The binder covers a mostly helical surface on the gamma subunit of dissimilatory sulfite reductase from Thermoproteus, where aromatic side chains lie among charged ones.

Target sequence: MTSIKCPGEYRVGNATVSLDEWCFLRDPLSWNEEVAEWLAENLEGIRLTEAHWRVLRYLRSYWEKYGFCPPVKRLLMDLGVTFKDLYDLFPSGPADGACKIAGLPRPGGCV

Starting antibody Fv: VH: QVQLVQSGAEVKKPGASVKVSCKAFGYTLTSFVIHWVRQAPGQGLEWVGWINPNRGRTNYAQKFQGRVTMTRDTSISTAYMELSRLRSDDTAVYYCARDDHNIYAFDIWGQGTMVTVSS VL: DIQMTQSPSSVSASVGDRVTIACRASESIRIKLNWYQQRPGKAPQLLIYAADTLHSGVPSRFSGSGSGTDFTLTINSLQPEDFATYYCQQNYFTTSTFGGGTKLEIK

Predicted structure:
Amino acid sequence: MTSIKCPGEYRVGNATVSLDEWCFLRDPLSWNEEVAEWLAENLEGIRLTEAHWRVLRYLRSYWEKYGFCPPVKRLLMDLGVTFKDLYDLFPSGPADGACKIAGLPRPGGCV
Amino acid sequence: QVQLVQSGAEVKKPGASVKVSCKAFGYTLTSFVIHWVRQAPGQGLEWVGWINPNRGRTNYAQKFQGRVTMTRDTSISTAYMELSRLRSDDTAVYYCARDDHNIYAFDIWGQGTMVTVSS
Amino acid sequence: DIQMTQSPSSVSASVGDRVTIACRASESIRIKLNWYQQRPGKAPQLLIYAADTLHSGVPSRFSGSGSGTDFTLTINSLQPEDFATYYCQQNYFTTSTFGGGTKLEIK
Repeated sequence: MTSIKCPGEYRVGNATVSLDEWCFLRDPLSWNEEVAEWLAENLEGIRLTEAHWRVLRYLRSYWEKYGFCPPVKRLLMDLGVTFKDLYDLFPSGPADGACKIAGLPRPGGCV
Repeated sequence: QVQLVQSGAEVKKPGASVKVSCKAFGYTLTSFVIHWVRQAPGQGLEWVGWINPNRGRTNYAQKFQGRVTMTRDTSISTAYMELSRLRSDDTAVYYCARDDHNIYAFDIWGQGTMVTVSS
Repeated sequence: DIQMTQSPSSVSASVGDRVTIACRASESIRIKLNWYQQRPGKAPQLLIYAADTLHSGVPSRFSGSGSGTDFTLTINSLQPEDFATYYCQQNYFTTSTFGGGTKLEIK
């Protein structure tokens, strides 16, 4: 697979994916499920399962309503998952893994 | 003090539209999601939808999709709900309420606006 | 689409009594369940959020419990001002749903 360089622009289906210098999607509204799968494969080297989609749909719905990514503690409480569960799904963690694949802005205070 | 103040009571004929206002005091309107909830006389609470005033995003209960429009004017700290093609069963008190994202609950409610739809 | 079922629809009780009100969600909402009090002619007021956490200023005679699908509101030692209608609510991020309400009346 071609290595992703950031910042950069890529074609994913009919979408143009524009990544910033930290490989976050510049425009959250250009995101769709095909873009998410592309990001997962190229940034994390993972294939999205239903367990991954449960987290991604939570993140997208939270952001669509409140306009920001949830703190990680909120994510764990709301989904009833542990830090270990989240890292098993997204090796780079909640911010650099899950939020990035969800096409959302980088949350403040990542850990 | 933090409060939500709504516009006054309205009497409308079937087929008309009504637009209810909800003005925020003591906090920045764009910092919290606003929900609209109605209550027909003697009945329970019915969720209508929400608006995020920051970017104007909305989500409506399926029952109201196509008849309700939620908007805001951030320059006057005011949210609005417009309901069109009114019927007599739209007669209700309409409340706005603030969704506090720290608790996922409606911590501040407007006083309510009675909308009466009669011939 | 999560349905919230409250029971009973009404209850009669005396000052000093202990009352419990039940709420059931059609699917698990974990602990994301709120309770509101509505006095006649007034807007609802938040009592409890996250199933069991009292909102600021709410008397300690109110308590909530439950998780998943089954929740209860308990009022210990009823006071005259507690005669009102009580609503449970789920407020998951996309939609919100209220229970049908429970009217608490003086016996």

All structures and outcomes here are computed rather than measured, so real binding may differ. Binder residues carry H: for the heavy chain or L: for the light chain and are numbered sequentially along each; target residues, such as K65, have no prefix. Each variant is made from and compared with the incumbent, the best design so far.

## Serine at L:93

What does F to S at position L:93, in CDR-L3, do? Predicted affinity stays about the same. Serine gives up the ring's packing against Y58 and S61 and a backbone hydrogen bond to K65. New contacts elsewhere, including a bond from H:N52 to the Y66 backbone, may compensate. The starting design remains the incumbent.

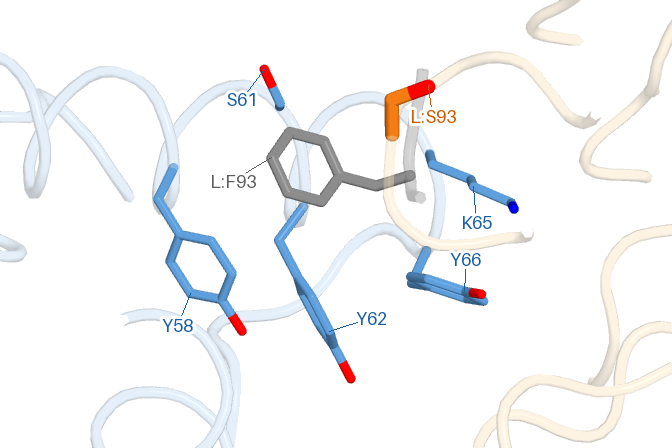
F to S at L:93 near Y58, S61 and K65, with the old side chain gray, the new one orange and target residues blue. Only one of the repeated predictions is pictured each time, with dashes for its possible hydrogen bonds; a bond that most other predictions lack is treated as absent in the text.

## Asparagine at L:32

How does K to N at position L:32, in CDR-L1, fare? The modelled interaction gets stronger. Lysine only grazes D78, whereas asparagine hydrogen-bonds to both R74 and D78, and L:Y92 also gains contact with D78. A neutral amide that both donates and accepts hydrogen bonds probably suits this oppositely charged pair better. The replacement is carried forward.

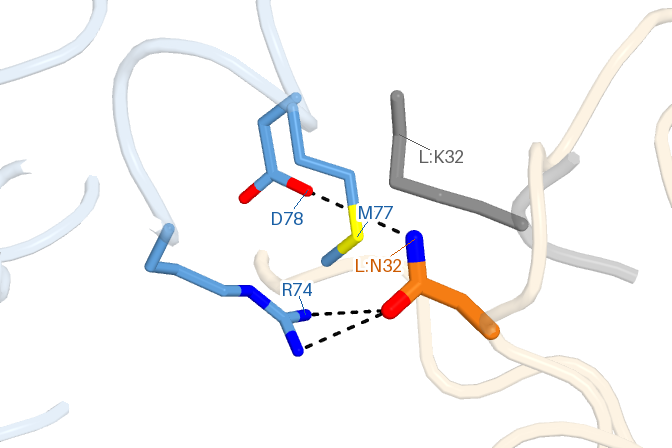
K to N at L:32, with R74, M77 and D78.

## Glycine at L:92

Does Y to G at position L:92, in CDR-L3, matter? It is predicted to be tolerated, and the incumbent stays. The tyrosine's contacts with D78 vanish, while the glycine backbone bonds to K65. Elsewhere, H:Y104 loses its bond to Y62 and L:N32 its bond to D78, but the heavy chain gains bonds to Y62, E64 and Y66, perhaps evening the trade.

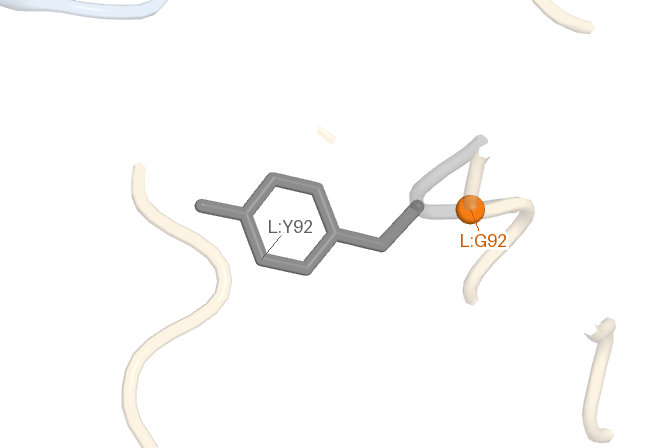
Y to G at L:92, with the old binder laid onto the new pose and no target residue near enough to draw.

## Isoleucine at H:33

What follows from V to I at position H:33, in CDR-H1? Predicted affinity decreases, so valine stays. Both side chains rest against K65 and Y66, but H:D99 no longer packs against Y66, nor L:F93 against S61. The extra carbon may nudge the surrounding interface out of place.

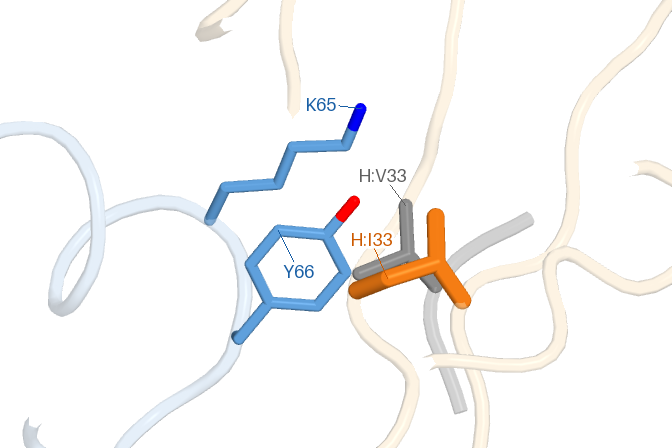
V to I at H:33, beside K65 and Y66.

## Tyrosine at H:99, glutamate at L:32

What if D to Y at position H:99, in CDR-H3, accompanies N to E at position L:32? This variant is expected to be a much weaker binder and is dropped. It cannot be placed reliably on the target, so its contacts are unknown. It removes both the aspartate that pairs with K65 and the amide that bridges R74 and D78; either loss could contribute.

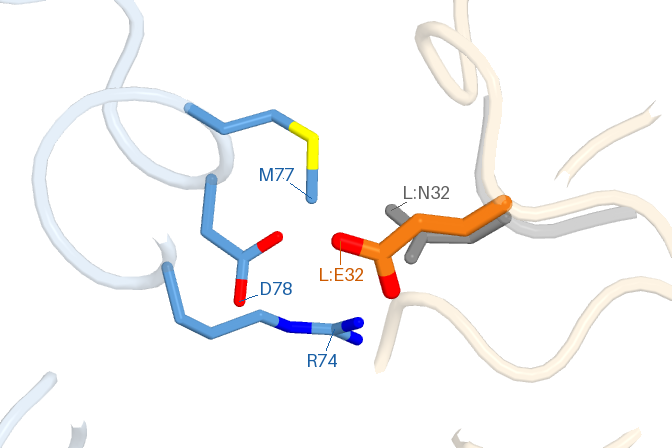
N to E at L:32, laid onto the incumbent's pose near R74, M77 and D78.

## Lysine at L:92, serine at L:93

How do Y to K at position L:92 and F to S at position L:93 combine? The modelled interaction is essentially unchanged, and neither is kept. Lysine still lies against D78 but lacks the bond to its backbone, serine merely brushes K65, and L:R30 gains contact with G80. Neither aromatic ring appears essential.

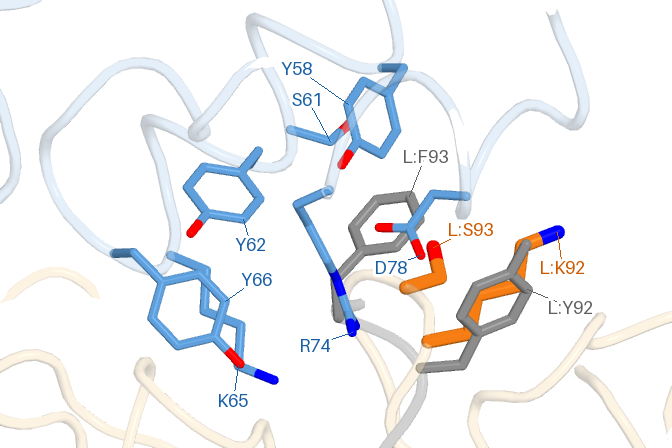
Y to K at L:92 and F to S at L:93, with Y58, S61, K65 and D78.

## Tyrosine at H:33, tryptophan at H:104

What comes of V to Y at position H:33 with Y to W at position H:104, in CDR-H3? Predicted affinity decreases sharply, and the incumbent stands. H:V33 ordinarily touches K65 and Y66, while H:Y104 sits among Y62, Y66 and R74. Larger rings may crowd these sites, but no dependable pose emerges, and the replacements cannot be judged separately.

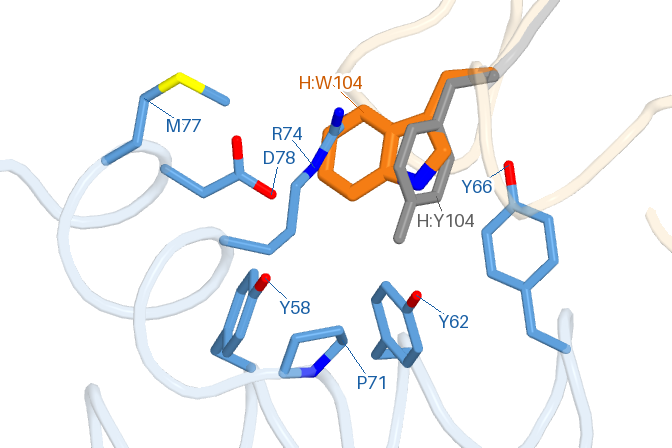
Y to W at H:104, laid onto the incumbent's pose near Y62, Y66 and R74.

## Phenylalanine at H:104

And Y to F at position H:104 alone? It is predicted to be severely damaging, so tyrosine is retained. Phenylalanine preserves the packing against Y62, Y66 and R74 but has no hydroxyl to bond with Y62. That loss is the likely cause, although the L:G92 variant loses the same bond harmlessly, possibly because the H:H101 backbone takes over there.

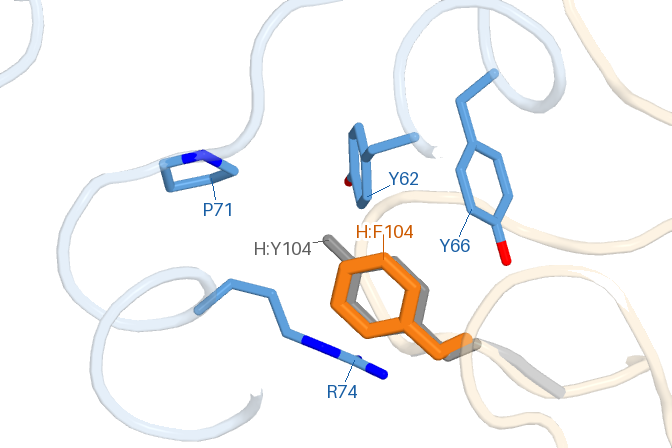
Y to F at H:104, among Y62, Y66, P71 and R74.

## Phenylalanine at H:99, histidine at L:92

What is the effect of D to F at position H:99 plus Y to H at position L:92? The modelled interaction gets far weaker, and the pair is discarded. The variant's placement is too uncertain to read contacts from. Since L:92 accepts other replacements, suspicion falls on losing the H:D99 salt bridge to K65 and hydrogen bond to Y66, though histidine is not tested alone.

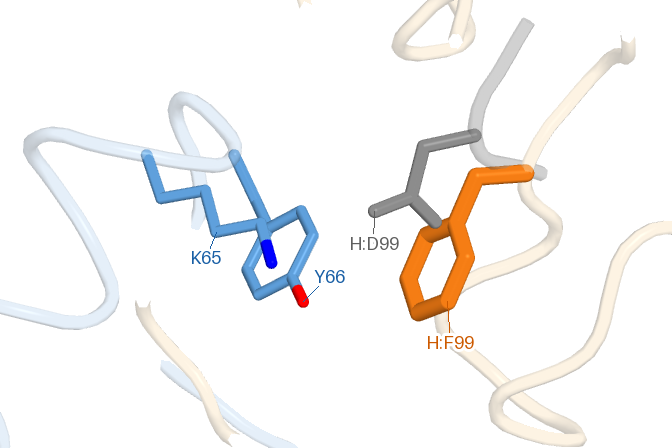
D to F at H:99, with K65 and Y66.

## Glutamine at L:30

Does R to Q at position L:30, in CDR-L1, make a difference? Predicted affinity holds roughly level, and arginine stays. A hydrogen bond to the M77 backbone gives way to packing against M77, suggesting that this site does not require a positive charge.

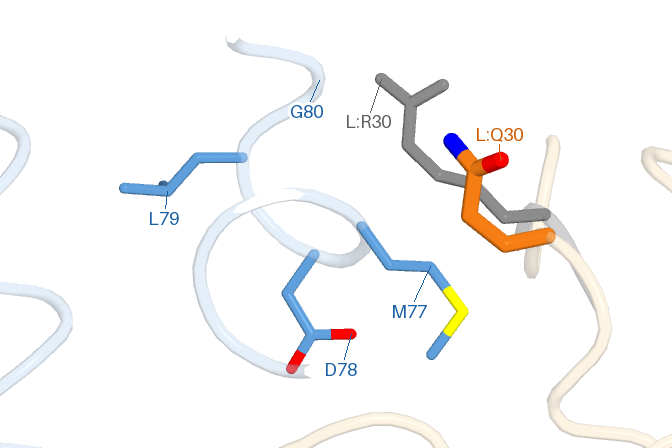
R to Q at L:30, near M77, D78 and G80.

## Alanine at H:33, glycine at H:52

What happens with V to A at position H:33 and N to G at position H:52, in CDR-H2? The result is expected to be a weaker binder and is set aside. Valine's packing against K65 and Y66 largely disappears, and asparagine's bond to the K65 backbone is lost. H:R55 also leaves W63, and L:N32 loses its bond to D78. New packing by H:W50 and H:P53 apparently cannot make up the difference.

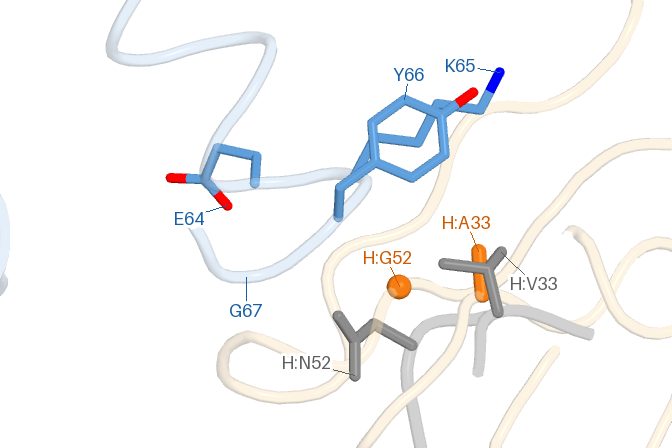
V to A at H:33 and N to G at H:52, with E64, K65 and Y66.

## Valine at H:52

How does N to V at position H:52 compare with the incumbent? Predicted affinity decreases greatly, so asparagine remains. Valine touches K65, but its side chain cannot hydrogen-bond to the backbone, which may leave a polar group covered and unpartnered. H:R57 gains packing against E64, while L:F93 loses it against S61.

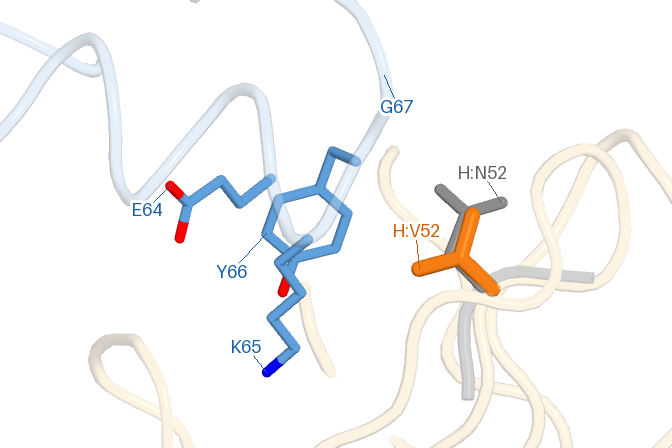
N to V at H:52, beside E64, K65 and Y66.

## Phenylalanine at H:57

Where does R to F at position H:57, in CDR-H2, lead? The replacement is predicted to be advantageous and joins the incumbent. Arginine's salt bridge with E64 is exchanged for ring packing against W63 and E64. H:W50 now also touches E64, and H:N52 bonds to the E64 backbone and rests against K65. This closer fit plausibly outweighs the lost charge pair.

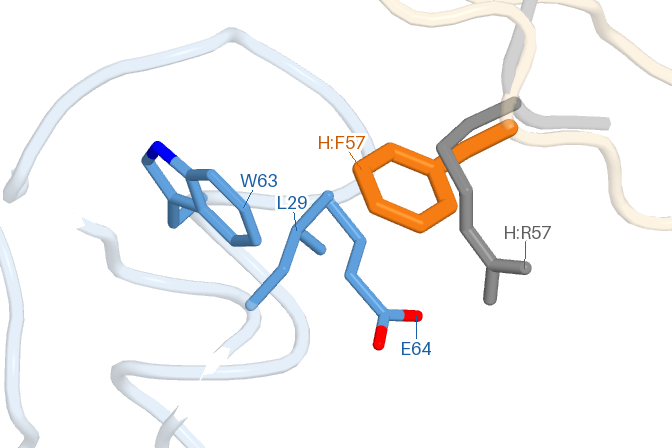
R to F at H:57, with target residues L29, W63 and E64.

## Isoleucine at L:93

What about F to I at position L:93? It is predicted to be tolerated, with no clear gain, and the incumbent is unchanged. Isoleucine keeps the Y58 contact and the backbone bond to K65 while also reaching S61 and Y62. Broader contact does not automatically raise predicted affinity.

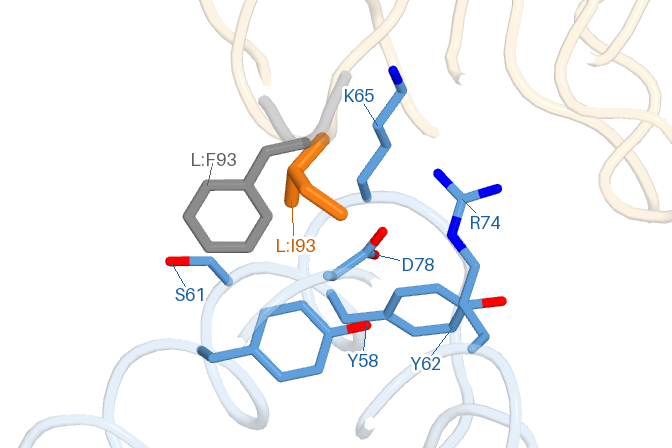
F to I at L:93, near Y58, S61, Y62 and K65.

## Lysine at H:52, phenylalanine at H:101

How does the design respond to N to K at position H:52 with H to F at position H:101, in CDR-H3? The modelled interaction gets much weaker, and neither replacement is adopted. In the incumbent, H:N52 bonds to the backbone of E64 and K65, and H:H101 lies against Y66 and F68. A long, positive lysine may fit poorly beside K65, but without a trustworthy pose or separate tests the cause remains open.

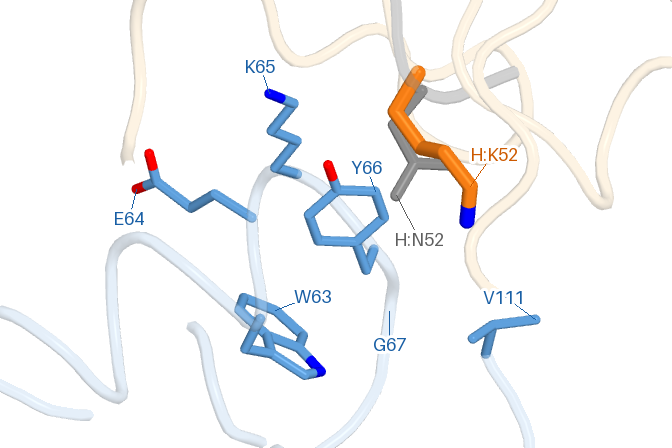
N to K at H:52, with W63, E64, K65 and Y66.

## Glycine at L:92, isoleucine at L:93

What do Y to G at position L:92 and F to I at position L:93 do together? Predicted affinity increases, and both are carried forward. The tyrosine's D78 contacts go, the backbone bond to K65 shifts from L:93 to L:92, and isoleucine spreads over Y58, S61 and Y62. Each replacement is about neutral alone, glycine on an earlier incumbent. Glycine's flexibility may help the loop seat isoleucine more comfortably.

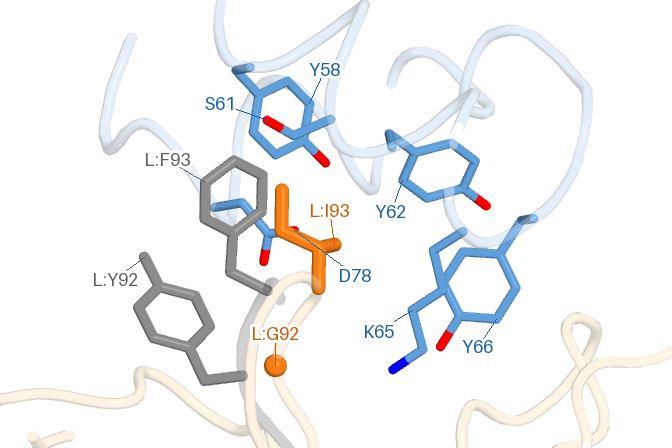
Y to G at L:92 and F to I at L:93, with Y58, S61, Y62, K65 and D78.

## Serine at H:57, threonine at L:32

What results from F to S at position H:57 alongside N to T at position L:32? The pair is predicted to be damaging and is not kept. Serine bonds to the E64 backbone but lacks the ring's packing, and H:N52 loses its own bond there. Threonine only skims R74, giving up the bonds to R74 and D78. Either loss could matter, and a new salt bridge from H:R55 to E64 seems insufficient compensation.

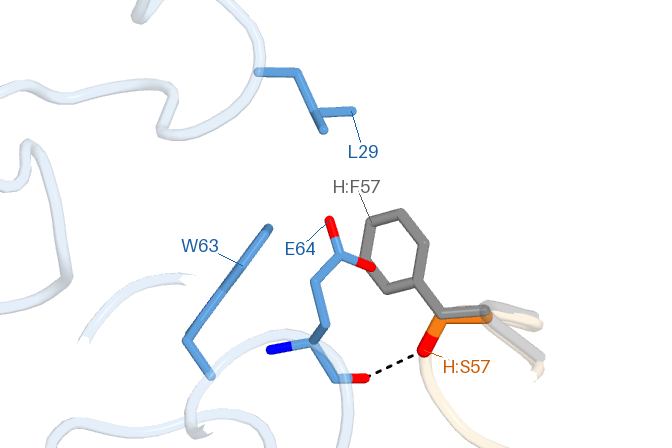
F to S at H:57, near target residues L29, W63 and E64.

## Leucine at H:99

How does D to L at position H:99 turn out? The variant is expected to be a far weaker binder, so aspartate stays. Leucine still touches Y66 but forms neither the hydrogen bond to it nor the salt bridge to K65. L:N91 also loses its bond to K65, although the L:I93 backbone gains one. This single replacement suggests that K65 needs a negative partner, consistent with both aromatic replacements here.

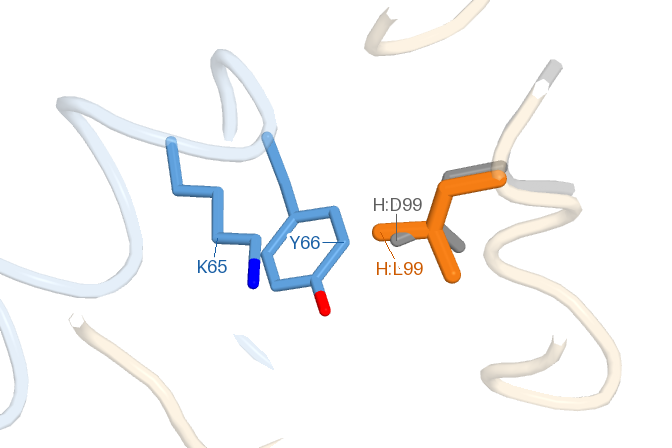
D to L at H:99, beside K65 and Y66.

## The overall best design

The best design carries L:N32, H:F57, L:G92 and L:I93. It is expected to be a much stronger binder than the start, and its interface is modelled with confidence.

Its sequence: VH: QVQLVQSGAEVKKPGASVKVSCKAFGYTLTSFVIHWVRQAPGQGLEWVGWINPNRGFTNYAQKFQGRVTMTRDTSISTAYMELSRLRSDDTAVYYCARDDHNIYAFDIWGQGTMVTVSS VL: DIQMTQSPSSVSASVGDRVTIACRASESIRINLNWYQQRPGKAPQLLIYAADTLHSGVPSRFSGSGSGTDFTLTINSLQPEDFATYYCQQNGITTSTFGGGTKLEIK

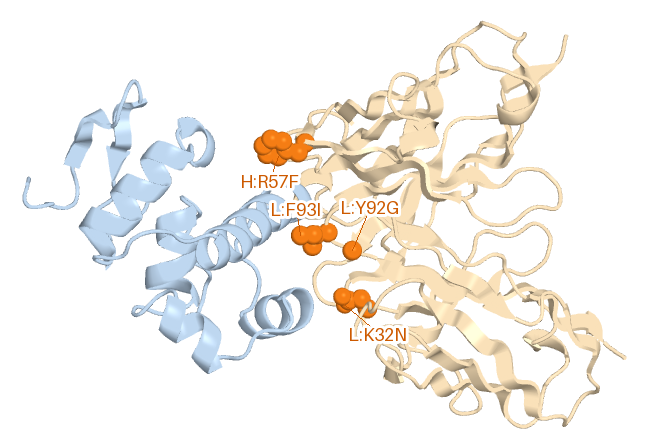
The final complex, with the target pale blue, the binder pale orange and side chains that differ from the start as orange spheres.

The predictions favor a binder built around K65 and its aromatic neighbors: aspartate at H:99 to pair with the lysine, asparagine at H:52 to bond to the target backbone, tyrosine at H:104 to reach Y62, and compact valine at H:33. Around this core they favor an aromatic ring at H:57 against W63 and E64, a neutral amide at L:32 for R74 and D78, and flexible glycine at L:92 paired with hydrophobic isoleucine at L:93.

L:30, L:92 and L:93 appear the most forgiving. The predictions argue against hydrophobic replacements at H:99 or H:52, removing the H:104 hydroxyl, and enlarging H:33.